A lone methionine, carried on a loop, stood out among the many charged and polar residues of the binding site on shikimate kinase from Candidatus Pelagibacterales. A 69-residue minibinder was varied against this site, and each mutant was compared with the working design, meaning the best sequence up to that point. All structures and effects on binding described here came from computation, not from measurement.

Target sequence: MNSNKNLVFLGMMGSGKSSIGAMVSKQLNIPFIDIDNLIEEHAGMTISEIFKVNGEAYFRNLEEKITIKSLKHKKVVVSLGGGSFINDKIRKDILKNHFSFWLDWDDLVLIKRIKGSKKRPLASNSTDLEIKAIINKRKKVYSKANFKINCNKLTKSEIVKTIIKTYGLN

Starting binder: SNREEAKEFLENLNSEEIREEAKRTMRRLIKELVERGEVSSRDDISDQYELFDLALDDPEVRRAFIARL

Predicted starting complex, target first:
């Protein structure tokens, strides 16, 4: 087990990255960084406002810089922003230097959570075919993570126990 | 409208120039939706950009995307 490596959680919206990450952080007694929260703290505005004021390219560049800087910490838990593992620079840094955990759920579970989320009003109008296409595209990249955690039919507590067991064996 | 323009370009993807026009139009549309508060979630905004990129290359996704514009 490398005592300097960070634990990095990735997965689709609704996968529980932040919730599971916070629980793992508490149980291991190491700090927790939620990248989206950190971006908002740095900018002094919500991510939605950043998109509105500065646009997508600006947000993506800011996300990359903040994520890479956060990964320079040692022995912290990091919950990635949705989709940021797609970024080649972020992914390569994580795969080289850290432990990455993909919180994997069945497509139907994710589709239901994505379409039912009040925080995603436009996505609730997207077709199942469209949402599944995003899920499938991201799975091709998420599968590169060091560890795939099958979350189906497990409580949050059971998922956390699985992660900690996996972490302790490596 | 940006919505009607995006639909027209996606229906007629027959050159690189049309693909670039579709990209510019879709970015304008998404920005408009964010300004109106019709898209407010970070993940929802990102998903729409990603769906649009998928629609450029996947006819099945394109057809679904166009149908809800």
């Amino acid at each position: 087990m490398n005592s300097n490596k960070n634990l990095v959680f990735l997965g689709m919206m609704g996968s529980g990255k932040s919730s599971i990450g916070a629980m793992v952080s508490k149980q291991l007694n190491i700090p927790f960084i939620d990248i989206d929260n950190l971006i908002e703290e740095h900018a002094g505005m919500t991510i939605s406002e950043i998109f509105k004021v500065n646009g997508e390219a600006y947000f993506r560049n800011l996300e990359e810089k903040i994520t890479i800087k956060s990964l320079k910490h040692k022995k912290v838990v990091v919950s990635l922003g949705g989709g940021s593992f797609i970024n080649d620079k972020i992914r390569k840094d994580i795969l080289k230097n850290h432990f990455s955990f993909w919180l994997d759920w069945d497509d139907l579970v994710l589709i239901k959570r994505i379409k039912g989320s009040k925080k995603r009003p436009l996505a609730s109008n997207s077709t199942d075919l469209e949402i599944k296409a995003i899920i499938n595209k991201r799975k091709k990249v998420y599968s590169k993570a060091n560890f795939k955690i099958n979350c189906n039919k497990l409580t949050k507590s059971e998922i956390v126990k699985t992660i900690i067991k996996t972490y302790g064996l490596n | 409208s940006n919505r009607e323009e995006a639909k027209e370009f996606l229906e007629n993807l027959n050159s690189e120039e049309i693909r670039e026009e579709a990209k510019r139009t879709m970015r304008r549309l998404i920005k408009e939706l964010v300004e109106r508060g019709e898209v407010s979630s970070r993940d929802d905004i990102s998903d729409q950009y990603e769906l649009f990129d998928l629609a450029l290359d996947d006819p099945e996704v394109r057809r679904a995307f166009i149908a809800r514009l």

The first mutant, I45L, altered an isoleucine in the binder's third helix that rested against target F51. The substitution was predicted to be neutral and was not kept. Leucine met the same ring, suggesting that either aliphatic shape suited it, although binder E50 lost its salt bridge to target K137.

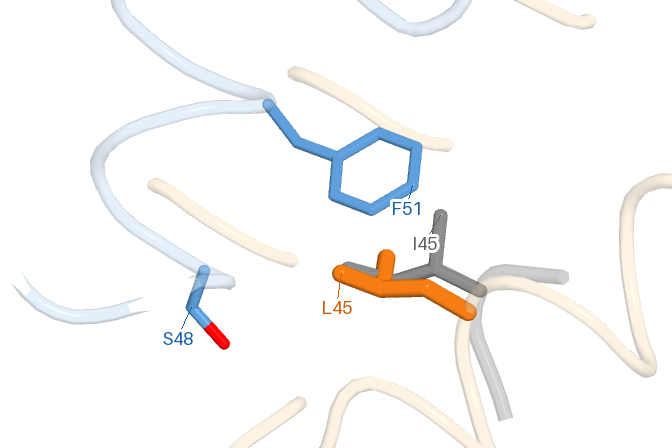
I45L beside target S48 and F51, with the old side chain in gray, the new one in orange and target residues in blue. Dashes in these pictures mark polar contacts in a single prediction; some don't hold up in repeat predictions, and the text doesn't count them.

E38I replaced a loop glutamate that only grazed target P121. This mutant ranked lower. It could not be placed on the target with confidence, so its contacts offered no explanation.

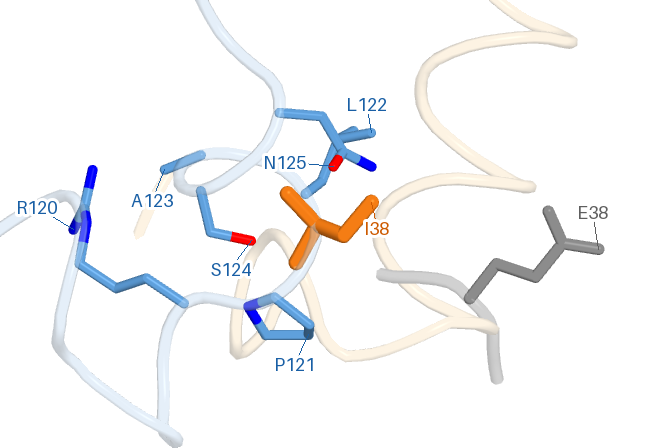
E38I laid onto the earlier design's pose, with target residues R120 through N125.

L51A shortened a third-helix leucine lying against target E130 and I134. It came out ahead in the prediction and became the working design. Alanine kept only the E130 contact, but binder Q48 gained a hydrogen bond to the backbone of target S124, and binder E50 and F65 reached target I134 and E130, respectively. The smaller residue may have let its neighbors settle differently, at the cost of some contacts with target R120 and L122.

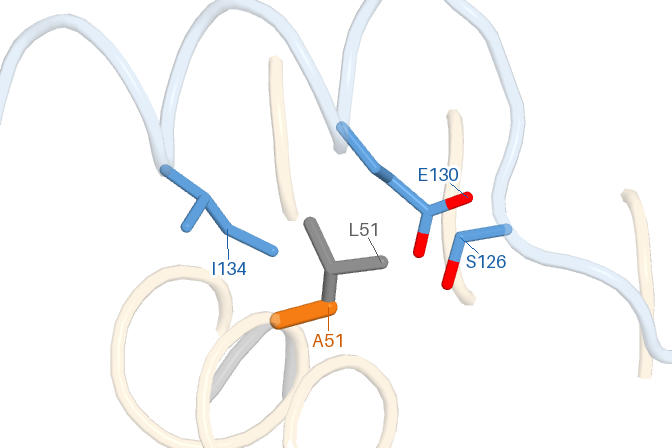
L51A with target S126, E130 and I134.

One turn away, D47M exchanged an aspartate that by then touched only target I134. The change was predicted to be beneficial and was carried forward. Methionine extended among target M13, I114, A123, I131 and I134, a nonpolar cluster that probably suited a flexible hydrophobic chain better than a carboxylate.

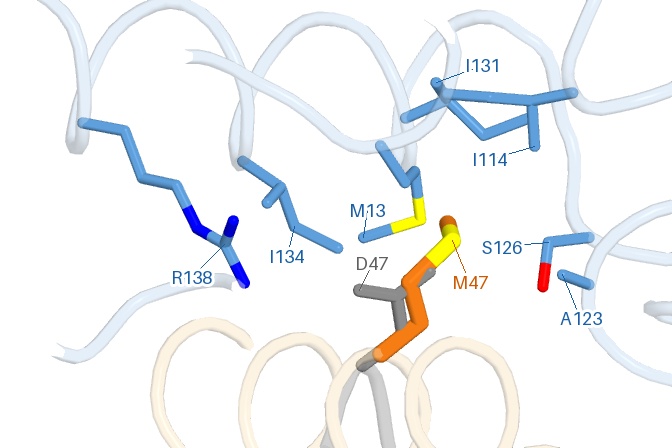
D47M among target M13, I114, A123, I131, I134 and R138.

L54F put an aromatic ring in place of a third-helix leucine seated on target A133, I134 and K137. The mutant ranked far lower. Phenylalanine touched the same residues, so the contacts alone did not explain the drop; the ring may have been too bulky to sit well there.

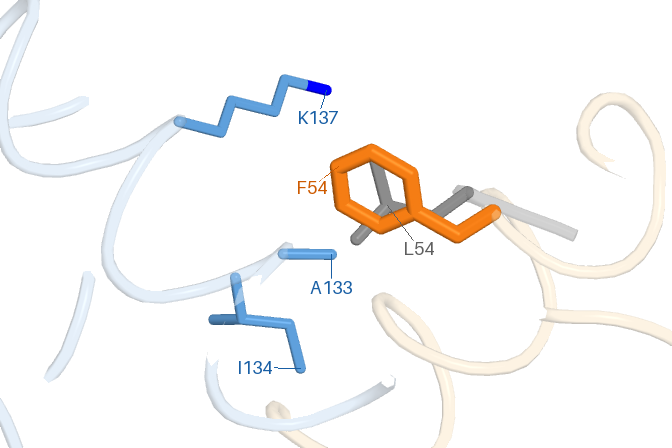
L54F against target A133, I134 and K137.

In the fourth helix, V61H replaced a valine that leaned on target L129. It was predicted to be strongly deleterious. Histidine contacted target A133 instead, and binder L54 lost touch with target K137, which suggested that the larger, more polar ring disturbed the nearby packing.

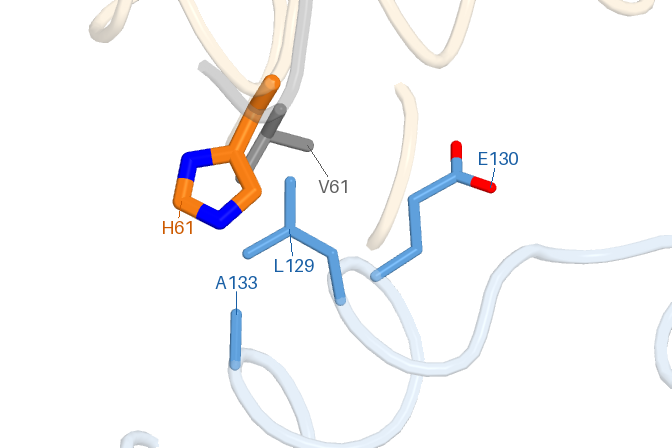
V61H near target L129, E130 and A133.

L33M changed a second-helix leucine in marginal contact with target L122. This mutant ranked higher and was adopted. Methionine merely brushed target S124, and binder V61 lost its contact with target L129, so the interface gave no clear reason for the gain.

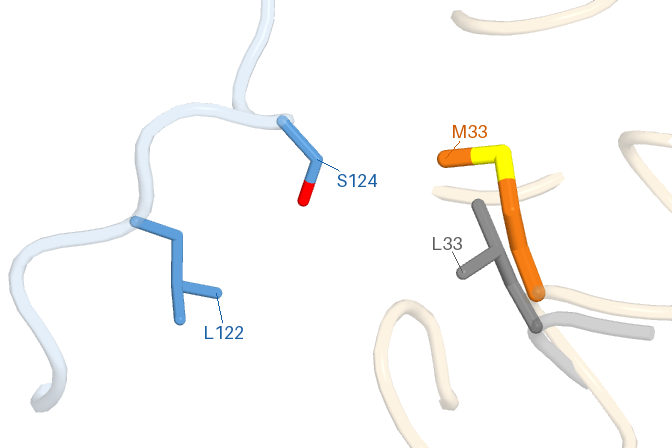
L33M with target L122 and S124.

R68T removed a fourth-helix arginine that lay along target S124, N125 and S126, hydrogen-bonded to the S124 backbone and formed a salt bridge with target E130. It came out behind in the prediction. Threonine scarcely reached target N125, T127 and E130, and binder D44, Q48 and A51 also lost contacts. It was probably too short to span the target's loop and helix.

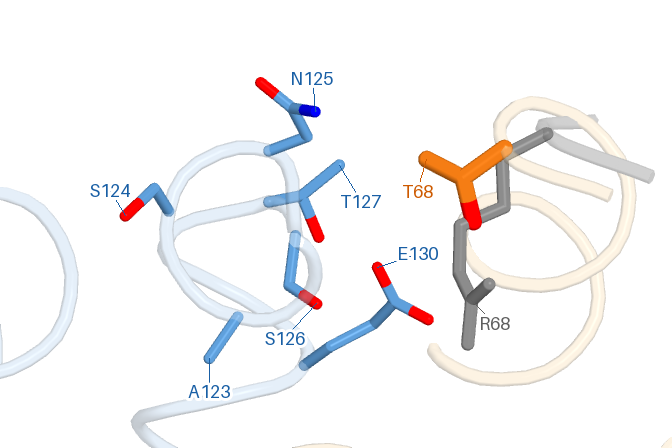
R68T beside target A123 through T127 and E130.

R68L substituted leucine for the same arginine, with its links to target S124 and E130. The substitution was predicted to be harmful, and arginine stayed. Leucine lay against target S126 and E130 but made neither polar bond, and binder Q48 lost its own hydrogen bond to target S124. Nonpolar contact apparently could not stand in for the charged group.

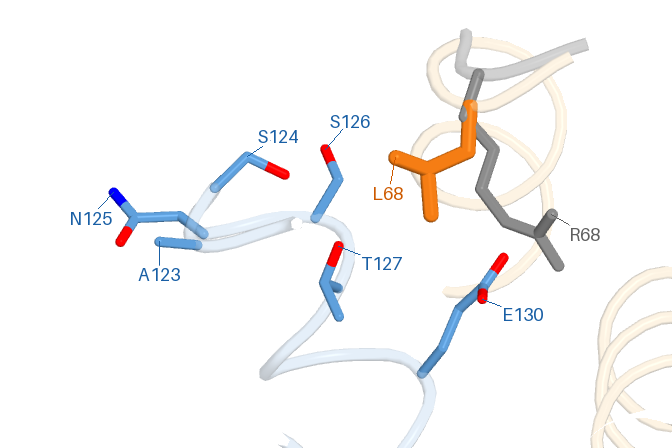
R68L beside target A123 through T127 and E130.

L54Y returned to the leucine on target A133, I134 and K137. This mutant fell far behind in the prediction. Tyrosine retained A133 and K137 but lost I134, and binder D44 lost its salt bridge to target K118. Taken with phenylalanine, this suggested that the spot accommodated aromatic rings poorly.

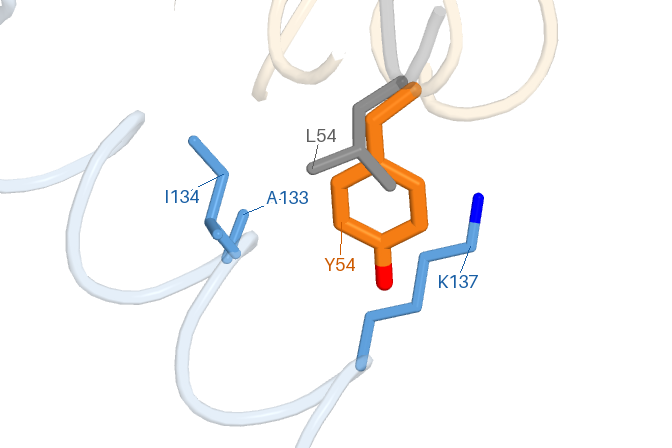
L54Y against target A133, I134 and K137.

I45E introduced a carboxylate where isoleucine now touched target S48 and F51. It was predicted to be very harmful. Glutamate still met F51 but sat close to target E56, so charge repulsion and a poorer hydrophobic match were likely causes.

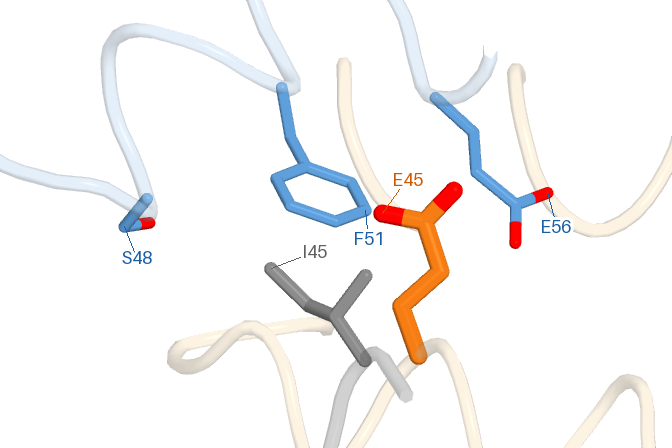
I45E with target S48, F51 and E56.

Early in the third helix, D43M replaced an aspartate adjoining target M13. The mutant ranked lower. Methionine kept that contact and added target I114, so the contacts did not account for the result. Aspartate often stabilizes the start of a helix and may have done so here.

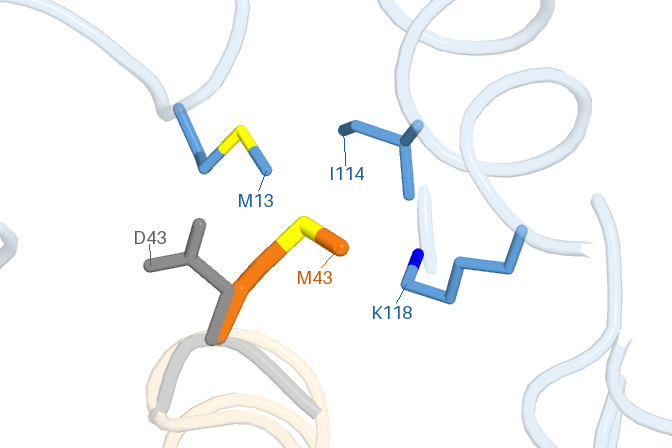
D43M near target M13, I114 and K118.

S46D altered a third-helix serine that made only glancing contact with target R60. It was predicted to be helpful and joined the working design. Aspartate formed a salt bridge with that arginine, the likeliest source of the gain. Binder R42 and V61 also regained packing against target D36 and L129, respectively.

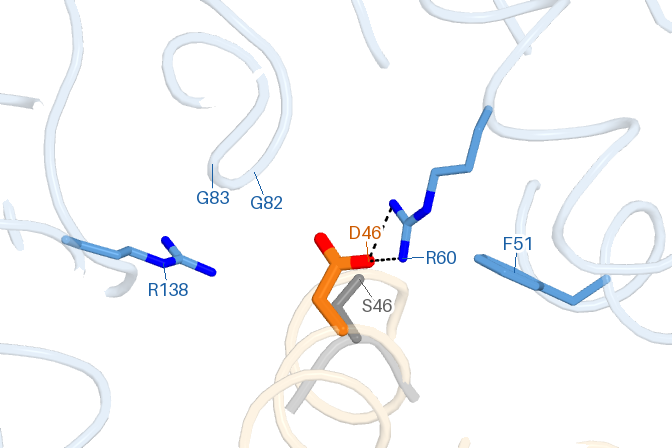
S46D with target F51, R60, G82, G83 and R138.

I45S placed a small polar residue where isoleucine rested on target F51. It ranked far below the working design. Serine still touched F51 and hydrogen-bonded to target E56, while binder R42 lost packing against target D36 and I47. The new bond presumably did not repay the loss of hydrophobic bulk.

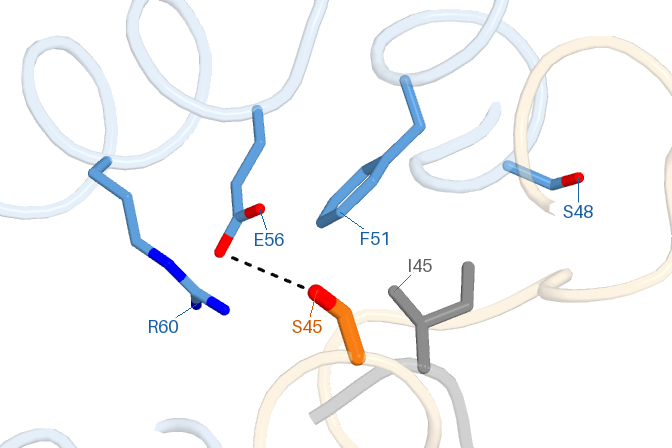
I45S with target S48, F51, E56 and R60.

A64K lengthened a fourth-helix alanine that lay just within reach of target T127, L129 and E130. The substitution was predicted to be deleterious. Lysine pressed against T127 and E130 without forming a salt bridge, and binder D44 lost its pairing with target K118, so the added length may have shifted the binder for little return.

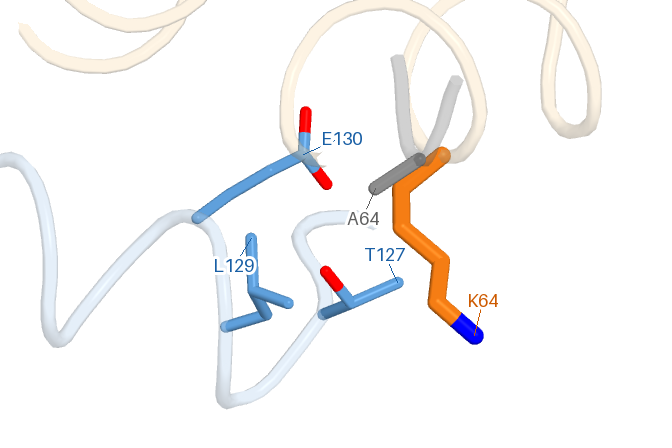
A64K near target T127, L129 and E130.

I45Y set an aromatic ring in place of the isoleucine on target F51. The prediction put this mutant behind. Tyrosine contacted target F51 and E56, while binder D43 and D44 gained contacts with target R120 and the salt bridge to target K118 was lost. The ring may have preserved some hydrophobic contact while fitting less well than an aliphatic chain.

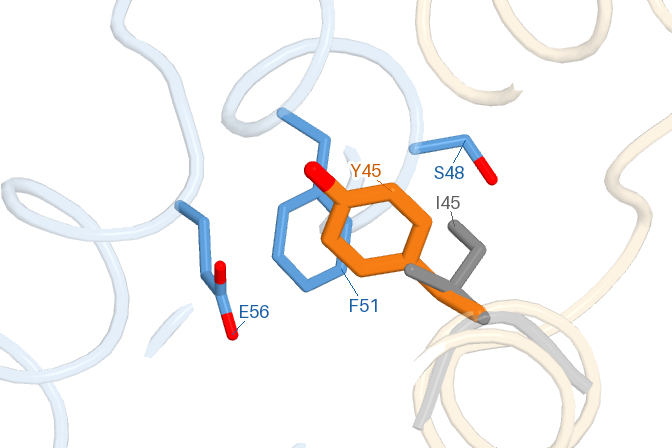
I45Y with target S48, F51 and E56.

D43Y swapped the aspartate beside target M13 for tyrosine. It ranked lower and was set aside. Tyrosine touched target M13 and G82, but binder R42 lost contact with target G81 and binder D44 lost its salt bridge to target K118. As with methionine, a larger uncharged residue seemed a poorer fit for this position.

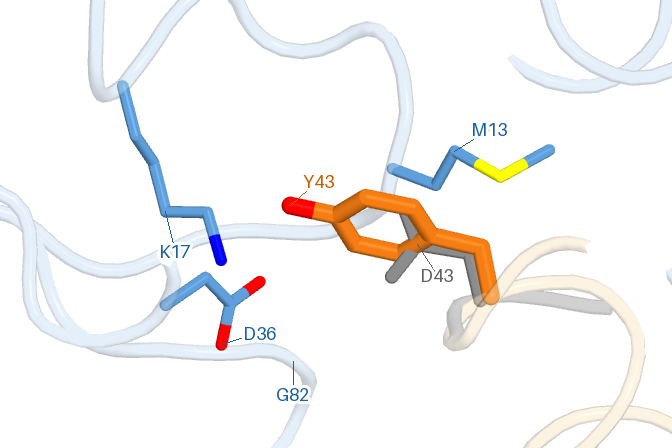
D43Y near target M13, K17, D36 and G82.

The best design overall combined L33M, S46D, D47M and L51A. It ranked far higher than the starting binder, and its interface was predicted with confidence.

Final binder: SNREEAKEFLENLNSEEIREEAKRTMRRLIKEMVERGEVSSRDDIDMQYEAFDLALDDPEVRRAFIARL

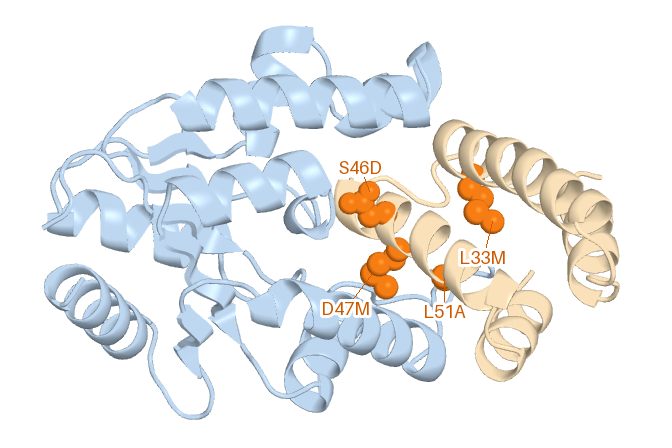
The whole final complex, with the target in pale blue, the binder in pale orange and the side chains that differ from the start as orange spheres.

The predictions favored a binder whose third helix carried most of the interface through aliphatic side chains: methionine at 47 among target M13, I114, I131 and I134, isoleucine or leucine at 45 against target F51, and leucine at 54 on target A133, I134 and K137. Charge was favored where it had a partner, with aspartate at 46 facing target R60 and arginine at 68 linking target E130 to the S124 backbone. Binder R42 paired with target D36 and E63, and binder E50 with target R138, though neither position was varied.

Elsewhere on the binder, the predictions preferred compact residues, namely aspartate at 43, alanine at 51 and 64, and valine at 61. They also preferred methionine at 33 and glutamate at 38, for reasons that remained unclear. The choices they penalized most were aromatic rings at 54, histidine at 61, and an acidic or small polar residue at 45.